Designing a nanobody against a Zooshikella STAS/SEC14 domain-containing protein

The target is a STAS/SEC14 domain-containing protein from Zooshikella.

Target sequence: MKNDPVLKRIKATFDPQLQYIQVEAVEIDSHLLRHARKKVLKACQQNNNYRLLVFLKEMGESVHQNAMDYYSFATSFFSEGFPQNTQIAIITTPTNYGAESVTRIAKDRRVNIKLFYEEQEAKKWLLGKT

Starting nanobody, numbered sequentially rather than by an antibody scheme: QVQLQESGGGLVQAGGSLRLSCAASGYTFGIDIMGWYRQAPGKEREFVAAINRLGIPLYADSVKGRFTISRDNAKNTVYLQMNSLKPEDTAVYYCAAKVLDPYDRTYWGQGTQVTVSS

This is the structural model for those sequences.
């Protein structure tokens, strides 16, 4: 498994009881975000489920230095194979400006994505009640 | 290999204008995003502006209202119109492009110097 630059930084696990994909992501460099997302998409496809609960620790890089990577990532969800019914809850911290930027740009491109700071609110939104 | 050729840099008085151009060649996949970064001596490289295939731009806050990015898809060329230039805009400006190749790589130009005198 050499040549997988995100092997230890992202994990996607299907929850068969609650019917979502749980994603744990740790400090993925911005230029690797699209590669990391491909692993998540594969897990979604294998389980025919596009509801995502994402635990995101800091992206690790400044928005000013990596803006093209964030823009590229945020505008390519559907073109890279996510269906229109994809729903993404992002759990992170208020100071994760990269995640805030990605979420705002992806929403403008009509991705059903929302940022949260508490797991219970994210699950409430993802699993039924808006 | 994707190659990026910048032009249009130079010396200009504060308050003046310059237009940078960057042409892409050697690509096998479509050019997804083109943009500009800059680096002043002793500072980290910073984002300036980018534009996607649909012509939708993104700007750094420090240049909003003064700089305009545009793109000619037929020529795979990106332009940066820089107005109301300030001495703090002095930097080497680098063209950058992202292509849809298997490695999701960013390609960089050699840079063009912009010097704004007071």
């Amino acid at each position: 498994m050499k040549n997988d630059p995100v092997l230890k930084r992202i994990k996607a696990t299907f929850d068969p009881q609650l019917q979502y994909i749980q994603v744990e992501a740790v400090e993925i460099d911005s230029h690797l975000l699209r590669h990391a997302r491909k692993k998540v998409l594969k897990a979604c496809q294998q389980n025919n489920n596009y509801r995502l609960l994402v635990f995101l620790k800091e992206m690790g890089e400044s928005v000013h230095q990596n803006a093209m990577d964030y823009y590229s990532f945020a505008t390519s969800f559907f073109s890279e194979g996510f269906p229109q019914n994809t729903q993404i809850a992002i759990i992170t911290t208020p100071t994760n400006y990269g995640a805030e930027s990605v979420t705002r740009i992806a929403k403008d491109r009509r991705v059903n994505i929302k940022l949260f700071y508490e797991e219970q609110e994210a699950k409430k939104w993802l699993l039924g009640k808006t | 290999q994707v190659q990026l050729q910048e032009s249009g840099g130079g010396l200009v008085q504060a308050g003046g204008s310059l237009r940078l151009s960057c042409a892409a060649s050697g690509y096998t996949f479509g050019i997804d995003i083109m943009g500009w970064y800059r680096q002043a001596p002793g500072k980290e490289r910073e984002f300036v502006a980018a534009i996607n295939r649909l012509g939708i731009p993104l700007y750094a806050d420090s240049v909003k209202g003064r700089f305009t990015i545009s793109r000619d898809n037929a020529k795979n060329t990106v332009y940066l119109q820089m107005n109301s230039l300030k001495p703090e805009d002095t930097a080497v400006y680098y063209c950058a492009a992202k292509v849809l190749d298997p490695y999701d790589r960013t390609y960089w130009g050699q840079g063009t110097q912009v010097t704004v005198s007071s």

All structures and outcomes described here are computed predictions, and none has been measured in the lab.

1. L58F is predicted to weaken binding relative to the starting nanobody, which remains the parent, the design on which the next substitution is made. L58, in CDR2, rests against Y71 on a target helix. Phenylalanine keeps the position hydrophobic, but the variant has no reliable modelled placement on the target, so its new contacts are unknown. A rigid ring may fit beside that tyrosine less easily than leucine does.

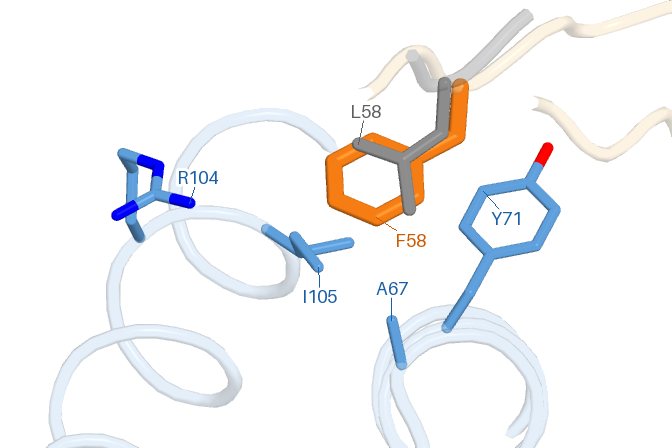
L58F near target A67, Y71, R104 and I105, with the old side chain in gray, the new one in orange and target residues in blue. Only one of the repeated predictions is pictured each time, with dashes for its possible hydrogen bonds; the text follows the consensus of the predictions, so the two can differ.

2. G35M is expected to hurt badly, and the parent keeps its glycine. This CDR1 residue only grazes the target's M68, a methionine surrounded by the nanobody's I33, Y37, F47, A50, A96 and K98. The variant cannot be placed with confidence. One plausible reading is that glycine, having no side chain, leaves room that M68 needs.

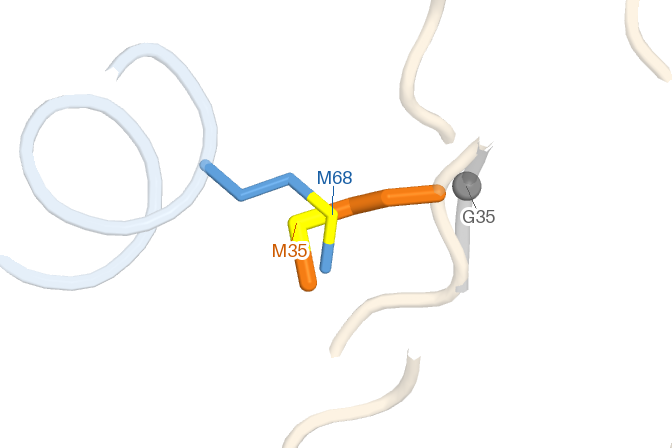
G35M beside target M68, with the variant laid onto the earlier design's pose.

3. With A50L, predicted binding is weaker, so the substitution is dropped. A50, in CDR2, lies against the target's M68. Leucine offers more hydrophobic surface, which pays only if there is space to fill. The modelled complex becomes uncertain, suggesting that alanine's methyl group already uses the room available.

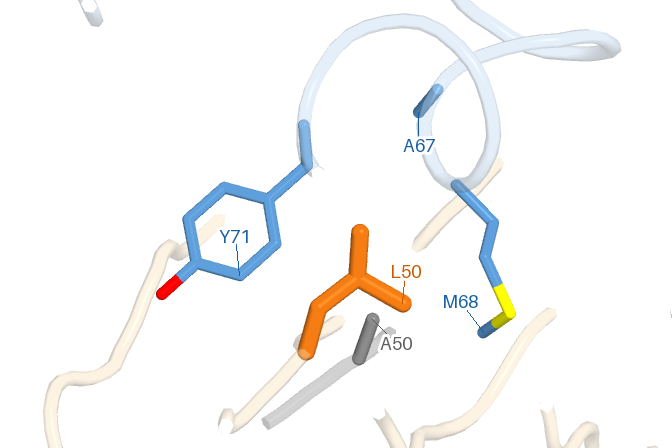
A50L with target A67, M68 and Y71.

4. A50M is also predicted to weaken binding, and alanine stays. Methionine is unbranched and can bend around obstacles that leucine cannot, yet it too leaves the nanobody without a dependable binding position. Taken together, the two designs point to size as the likely problem next to the target's M68.

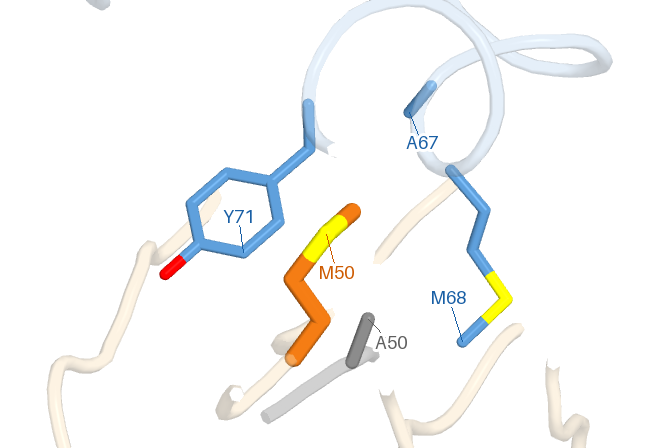
A50M with target A67, M68 and Y71.

5. A96R is expected to hurt and is not kept. A96, at the base of CDR3, is another small residue in contact with the target's M68. Arginine brings both length and a positive charge to this nonpolar contact. Either could be responsible, and the predicted structure is too uncertain to tell them apart.

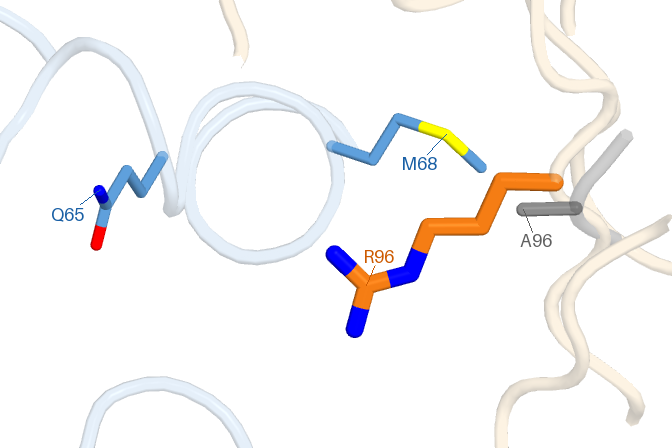
A96R with target Q65 and M68.

6. For M34W, predicted binding is weaker, and the parent is unchanged. The nanobody's M34, in CDR1, has only marginal contact with the target's M68, and the variant has no trustworthy pose. This position usually points into a nanobody's core, so a bulky tryptophan may disturb the structure that supports the binding surface.

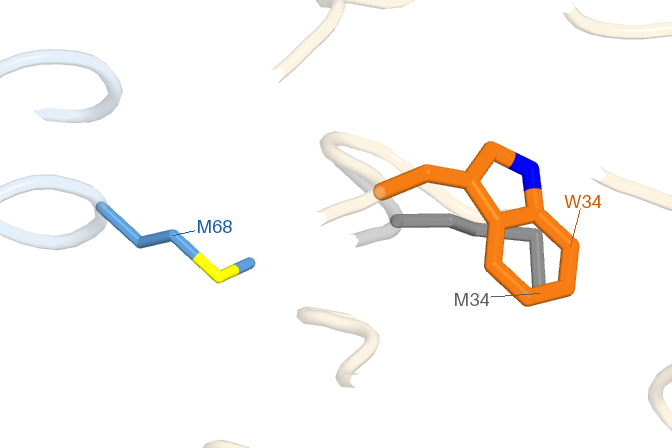
M34W near target M68.

7. D104T leaves predicted binding about the same and is not carried forward. D104, in CDR3, sits against the target's R34 and forms a salt bridge with it. Neutral threonine gives up both interactions and just brushes the target's H31. Its neighbours gain contacts, however: the nanobody's Y103 lies against target H35 and hydrogen-bonds to it, while the nanobody's R105 hydrogen-bonds to target H31. These gains may offset the lost charge pair.

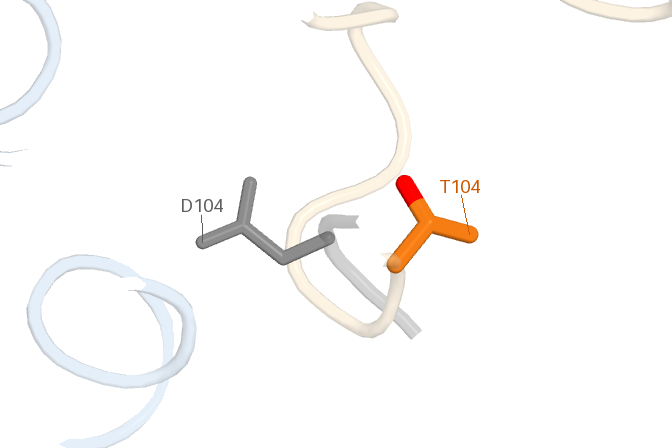
D104T, with the old binder laid onto the new pose and no target residue close enough to be drawn.

8. G35S is predicted to weaken binding sharply, so glycine is retained. Serine is a modest addition beside the target's M68, yet as with methionine, no convincing complex emerges. When a small polar side chain and a long nonpolar one both fare this poorly, the likely explanation is that the site has no room for either, or that it depends on glycine's backbone freedom.

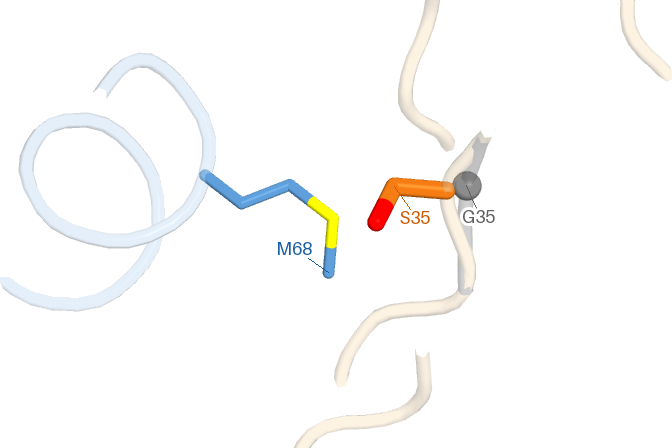
G35S beside target M68, with the variant laid onto the earlier design's pose.

9. L54W makes no appreciable difference to predicted binding, and the parent stays as it is. L54, in CDR2, only skims the target's R109. Tryptophan can stack against an arginine, but here it forms no consistent contact with the target. The position appears to be peripheral, with little to gain or lose from extra bulk.

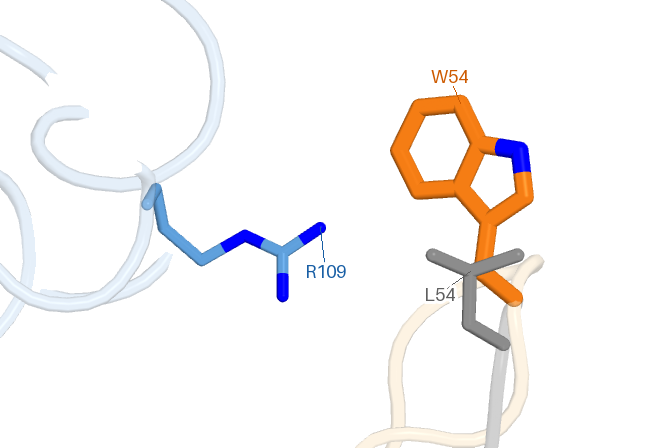
L54W near target R109.

10. K98L is expected to hurt, and lysine stays. K98, in CDR3, does two jobs: it lies along the target's M68 and S72, and its positive tip forms a salt bridge with the target's D69. Leucine could supply nonpolar contact but cannot pair with an aspartate. The variant's placement is unreliable, and losing that charge pair is a reasonable guess at the cause.

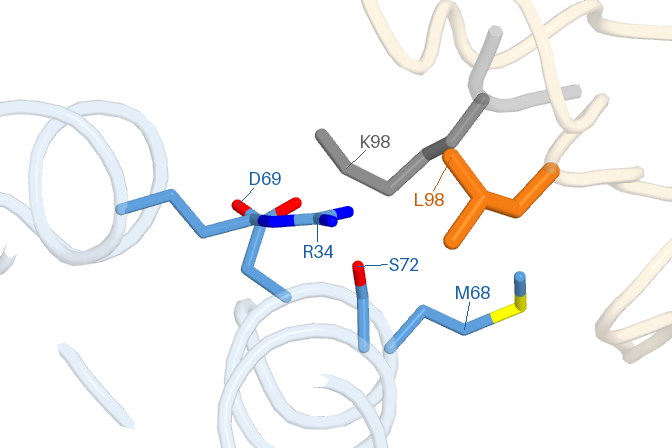
K98L with target R34, M68, D69 and S72.

11. Predicted binding is weaker with D32Y, which is set aside. The nanobody's D32, in CDR1, makes only glancing contact with the target's R34 and S72, and the tyrosine variant does not settle into a credible complex. Such light contacts explain little, though removing a negative charge near an arginine or adding a large ring could each play a part.

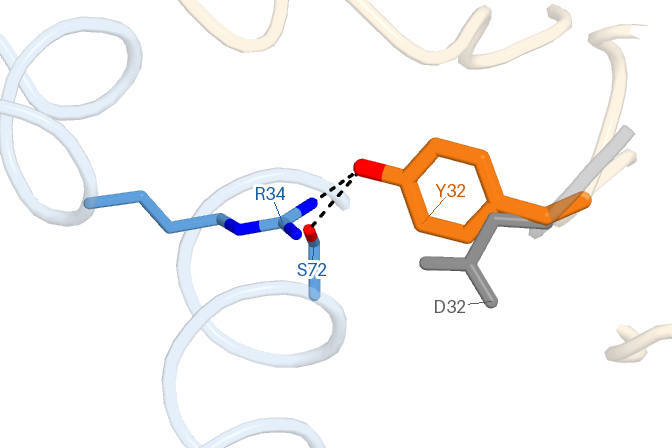
D32Y near target R34 and S72.

12. L100R is predicted to strengthen binding, and this design becomes the parent. Neither leucine nor arginine at this CDR3 position touches the target consistently. The contact gained is over in CDR2, where the nanobody's L58 now meets the target's I105. Arginine may suit an exposed loop better than leucine does, or subtly shift how the nanobody sits, but the local contacts do not account for the result.

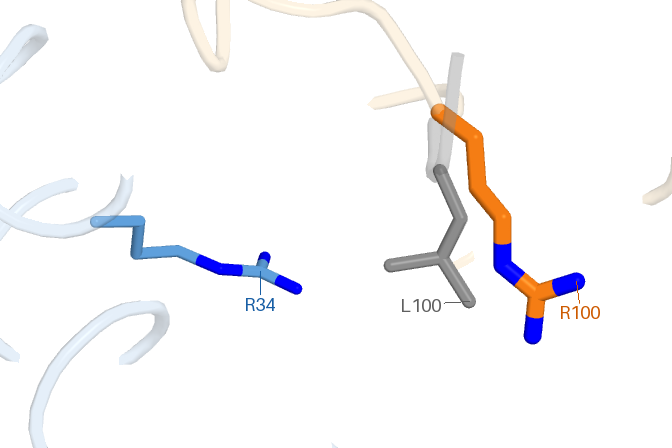
L100R near target R34.

13. P57Y, made on the L100R parent, is expected to hurt a great deal and is discarded. P57, in CDR2, has little contact with the target's Y71, but it lies between the nanobody's I56 and L58, which both engage that residue. The variant's binding position is uncertain. Proline restricts the backbone, so it may be holding those neighbours in place in a way tyrosine cannot.

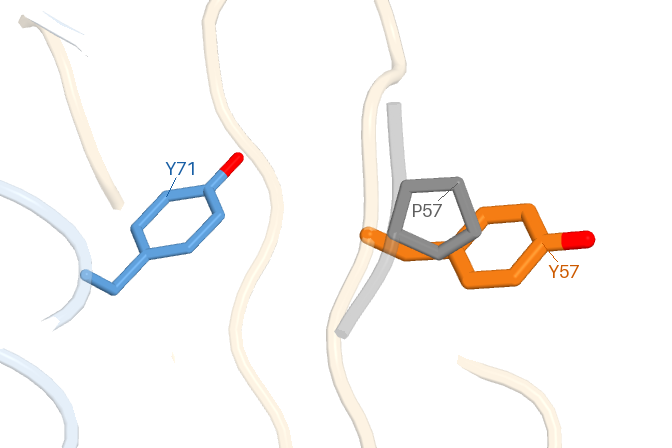
P57Y near target Y71.

14. N52A is expected to help, and it joins L100R in the parent. In the L100R design, N52 of CDR2 leans on the target's Y71 without the hydrogen bond it made in the starting model. Alanine preserves the contact and adds a backbone hydrogen bond to Y71, while the nanobody's I56 gains a backbone hydrogen bond to the target's R109. The smaller side chain probably lets the loop settle closer, where its main chain can do the polar work.

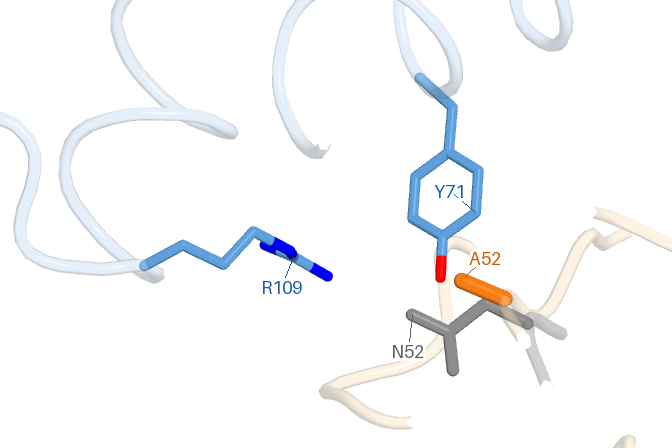
N52A with target Y71 and R109.

15. With I51P, predicted binding is much weaker than for the N52A/L100R parent, which is kept. I51, in CDR2, hardly reaches the target's Y71. Proline makes no lasting target contact, and the whole nanobody is modelled in a different pose. Because proline lacks a backbone NH and fits poorly within a β-strand, it may distort the segment that presents the nanobody's A50 and A52.

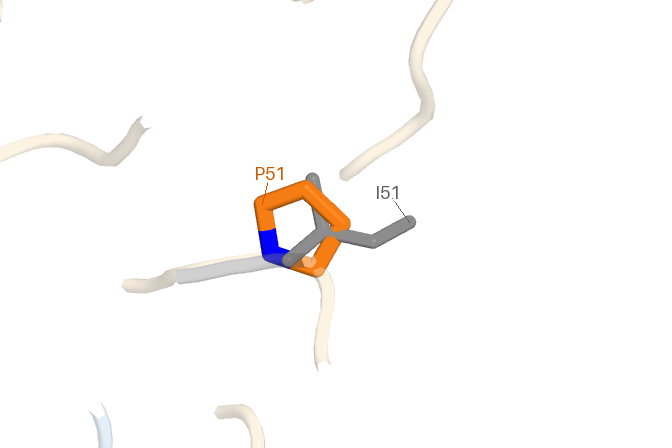
I51P, with the old binder laid onto the new pose and no target residue close enough to be drawn.

16. Y103W is predicted to weaken binding, so tyrosine stays. In the parent, this CDR3 residue nestles against the target's P5, L32 and H35. Tryptophan keeps the contacts with P5 and H35 but loses L32. The broader ring system may fit this patch less well, although the lost contact is not necessarily the cause.

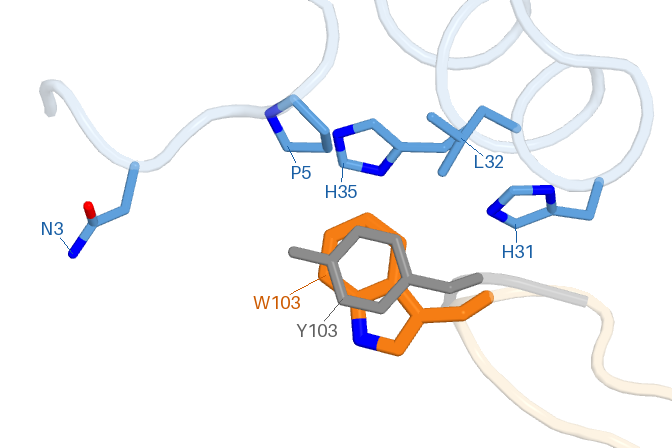
Y103W with target N3, P5, H31, L32 and H35.

17. D104N is expected to hurt and is not adopted. In the current parent, the nanobody's D104 forms a salt bridge with target R34 and a hydrogen bond with target S72, despite sitting near the like charge of target D69. Asparagine, similar in shape but neutral, still touches R34 and removes that repulsion. It loses the salt bridge and hydrogen bond, though, and the nanobody's A50 loses contact with target M68. Aspartate's interactions seem worth their cost unless something replaces them, as the new CDR3 contacts may have done for D104T on the starting parent.

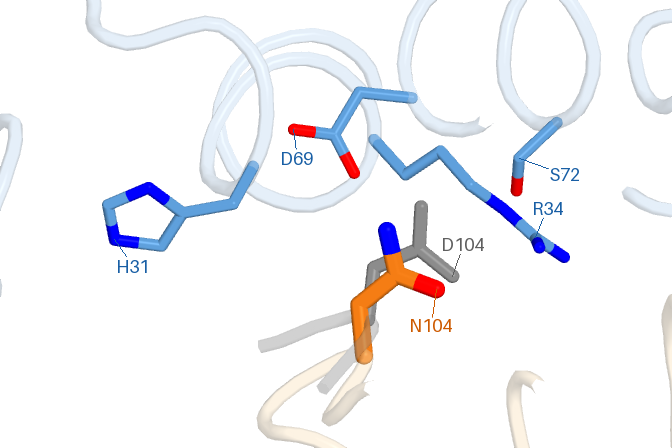
D104N with target H31, R34, D69 and S72.

18. I56D is predicted to strengthen binding and is carried forward. I56, in CDR2, lies against the target's R109 and makes backbone hydrogen bonds with both Y71 and R109. Aspartate keeps all of this and adds a salt bridge to R109. The surrounding loop engages more fully too: the nanobody's A52 reaches target T75, while its G55 and P57 gain backbone hydrogen bonds to target Y71 and R109, respectively. Placing a negative charge beside the arginine plausibly anchors the loop, and the design improves even though the nanobody's Y103 loses contact with target L32.

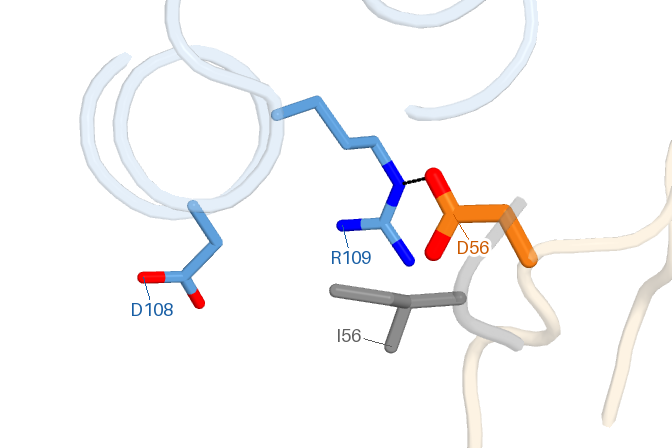
I56D with target D108 and R109.

The best design overall is N52A/I56D/L100R. Its predicted binding is much stronger than that of the starting nanobody, and its interface is modelled with confidence.

Final sequence: QVQLQESGGGLVQAGGSLRLSCAASGYTFGIDIMGWYRQAPGKEREFVAAIARLGDPLYADSVKGRFTISRDNAKNTVYLQMNSLKPEDTAVYYCAAKVRDPYDRTYWGQGTQVTVSS

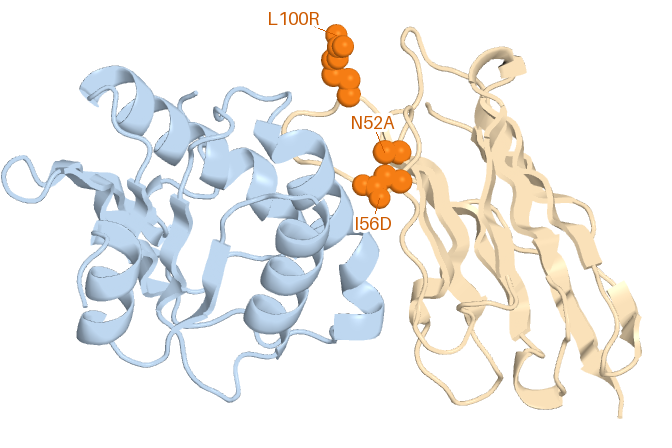
The final complex, with the target in pale blue, the nanobody in pale orange and the side chains that differ from the start as orange spheres.

The predictions favor a binder that wraps around the target's M68 and Y71 without crowding them. On the nanobody, I33, A50, A96 and K98 surround M68 together with the framework residues Y37 and F47. Framework hydrogen bonds extend this surface, from Y37 and E44 to target Q65 and from F47 to the backbone of target H64. I33 and these framework residues were never varied, so the case for them rests on their contacts alone. Near M68, small side chains are preferred: glycine at nanobody position 35 and alanine at 50 and 96.

Around the target's Y71, the models favor a close-fitting CDR2 that makes backbone hydrogen bonds, with alanine at 52, proline at 57 and leucine at 58. They also favor complementary charges at the edges of the site, pairing the nanobody's D56 with target R109, K98 with target D69, and D104 with target R34. In CDR3, tyrosine is preferred to tryptophan at 103, and arginine to leucine at 100, though the latter has no clear contact to explain it.

The changes to avoid, according to these predictions, are extra bulk near the target's M68, larger aromatic residues at nanobody positions 32, 34 and 58, and the loss of a salt bridge with nothing to compensate. The heaviest predicted penalties come from replacing the nanobody's G35, swapping P57 for tyrosine or putting proline at 51, all positions that make little direct contact in the parent but probably shape the surface that meets the target.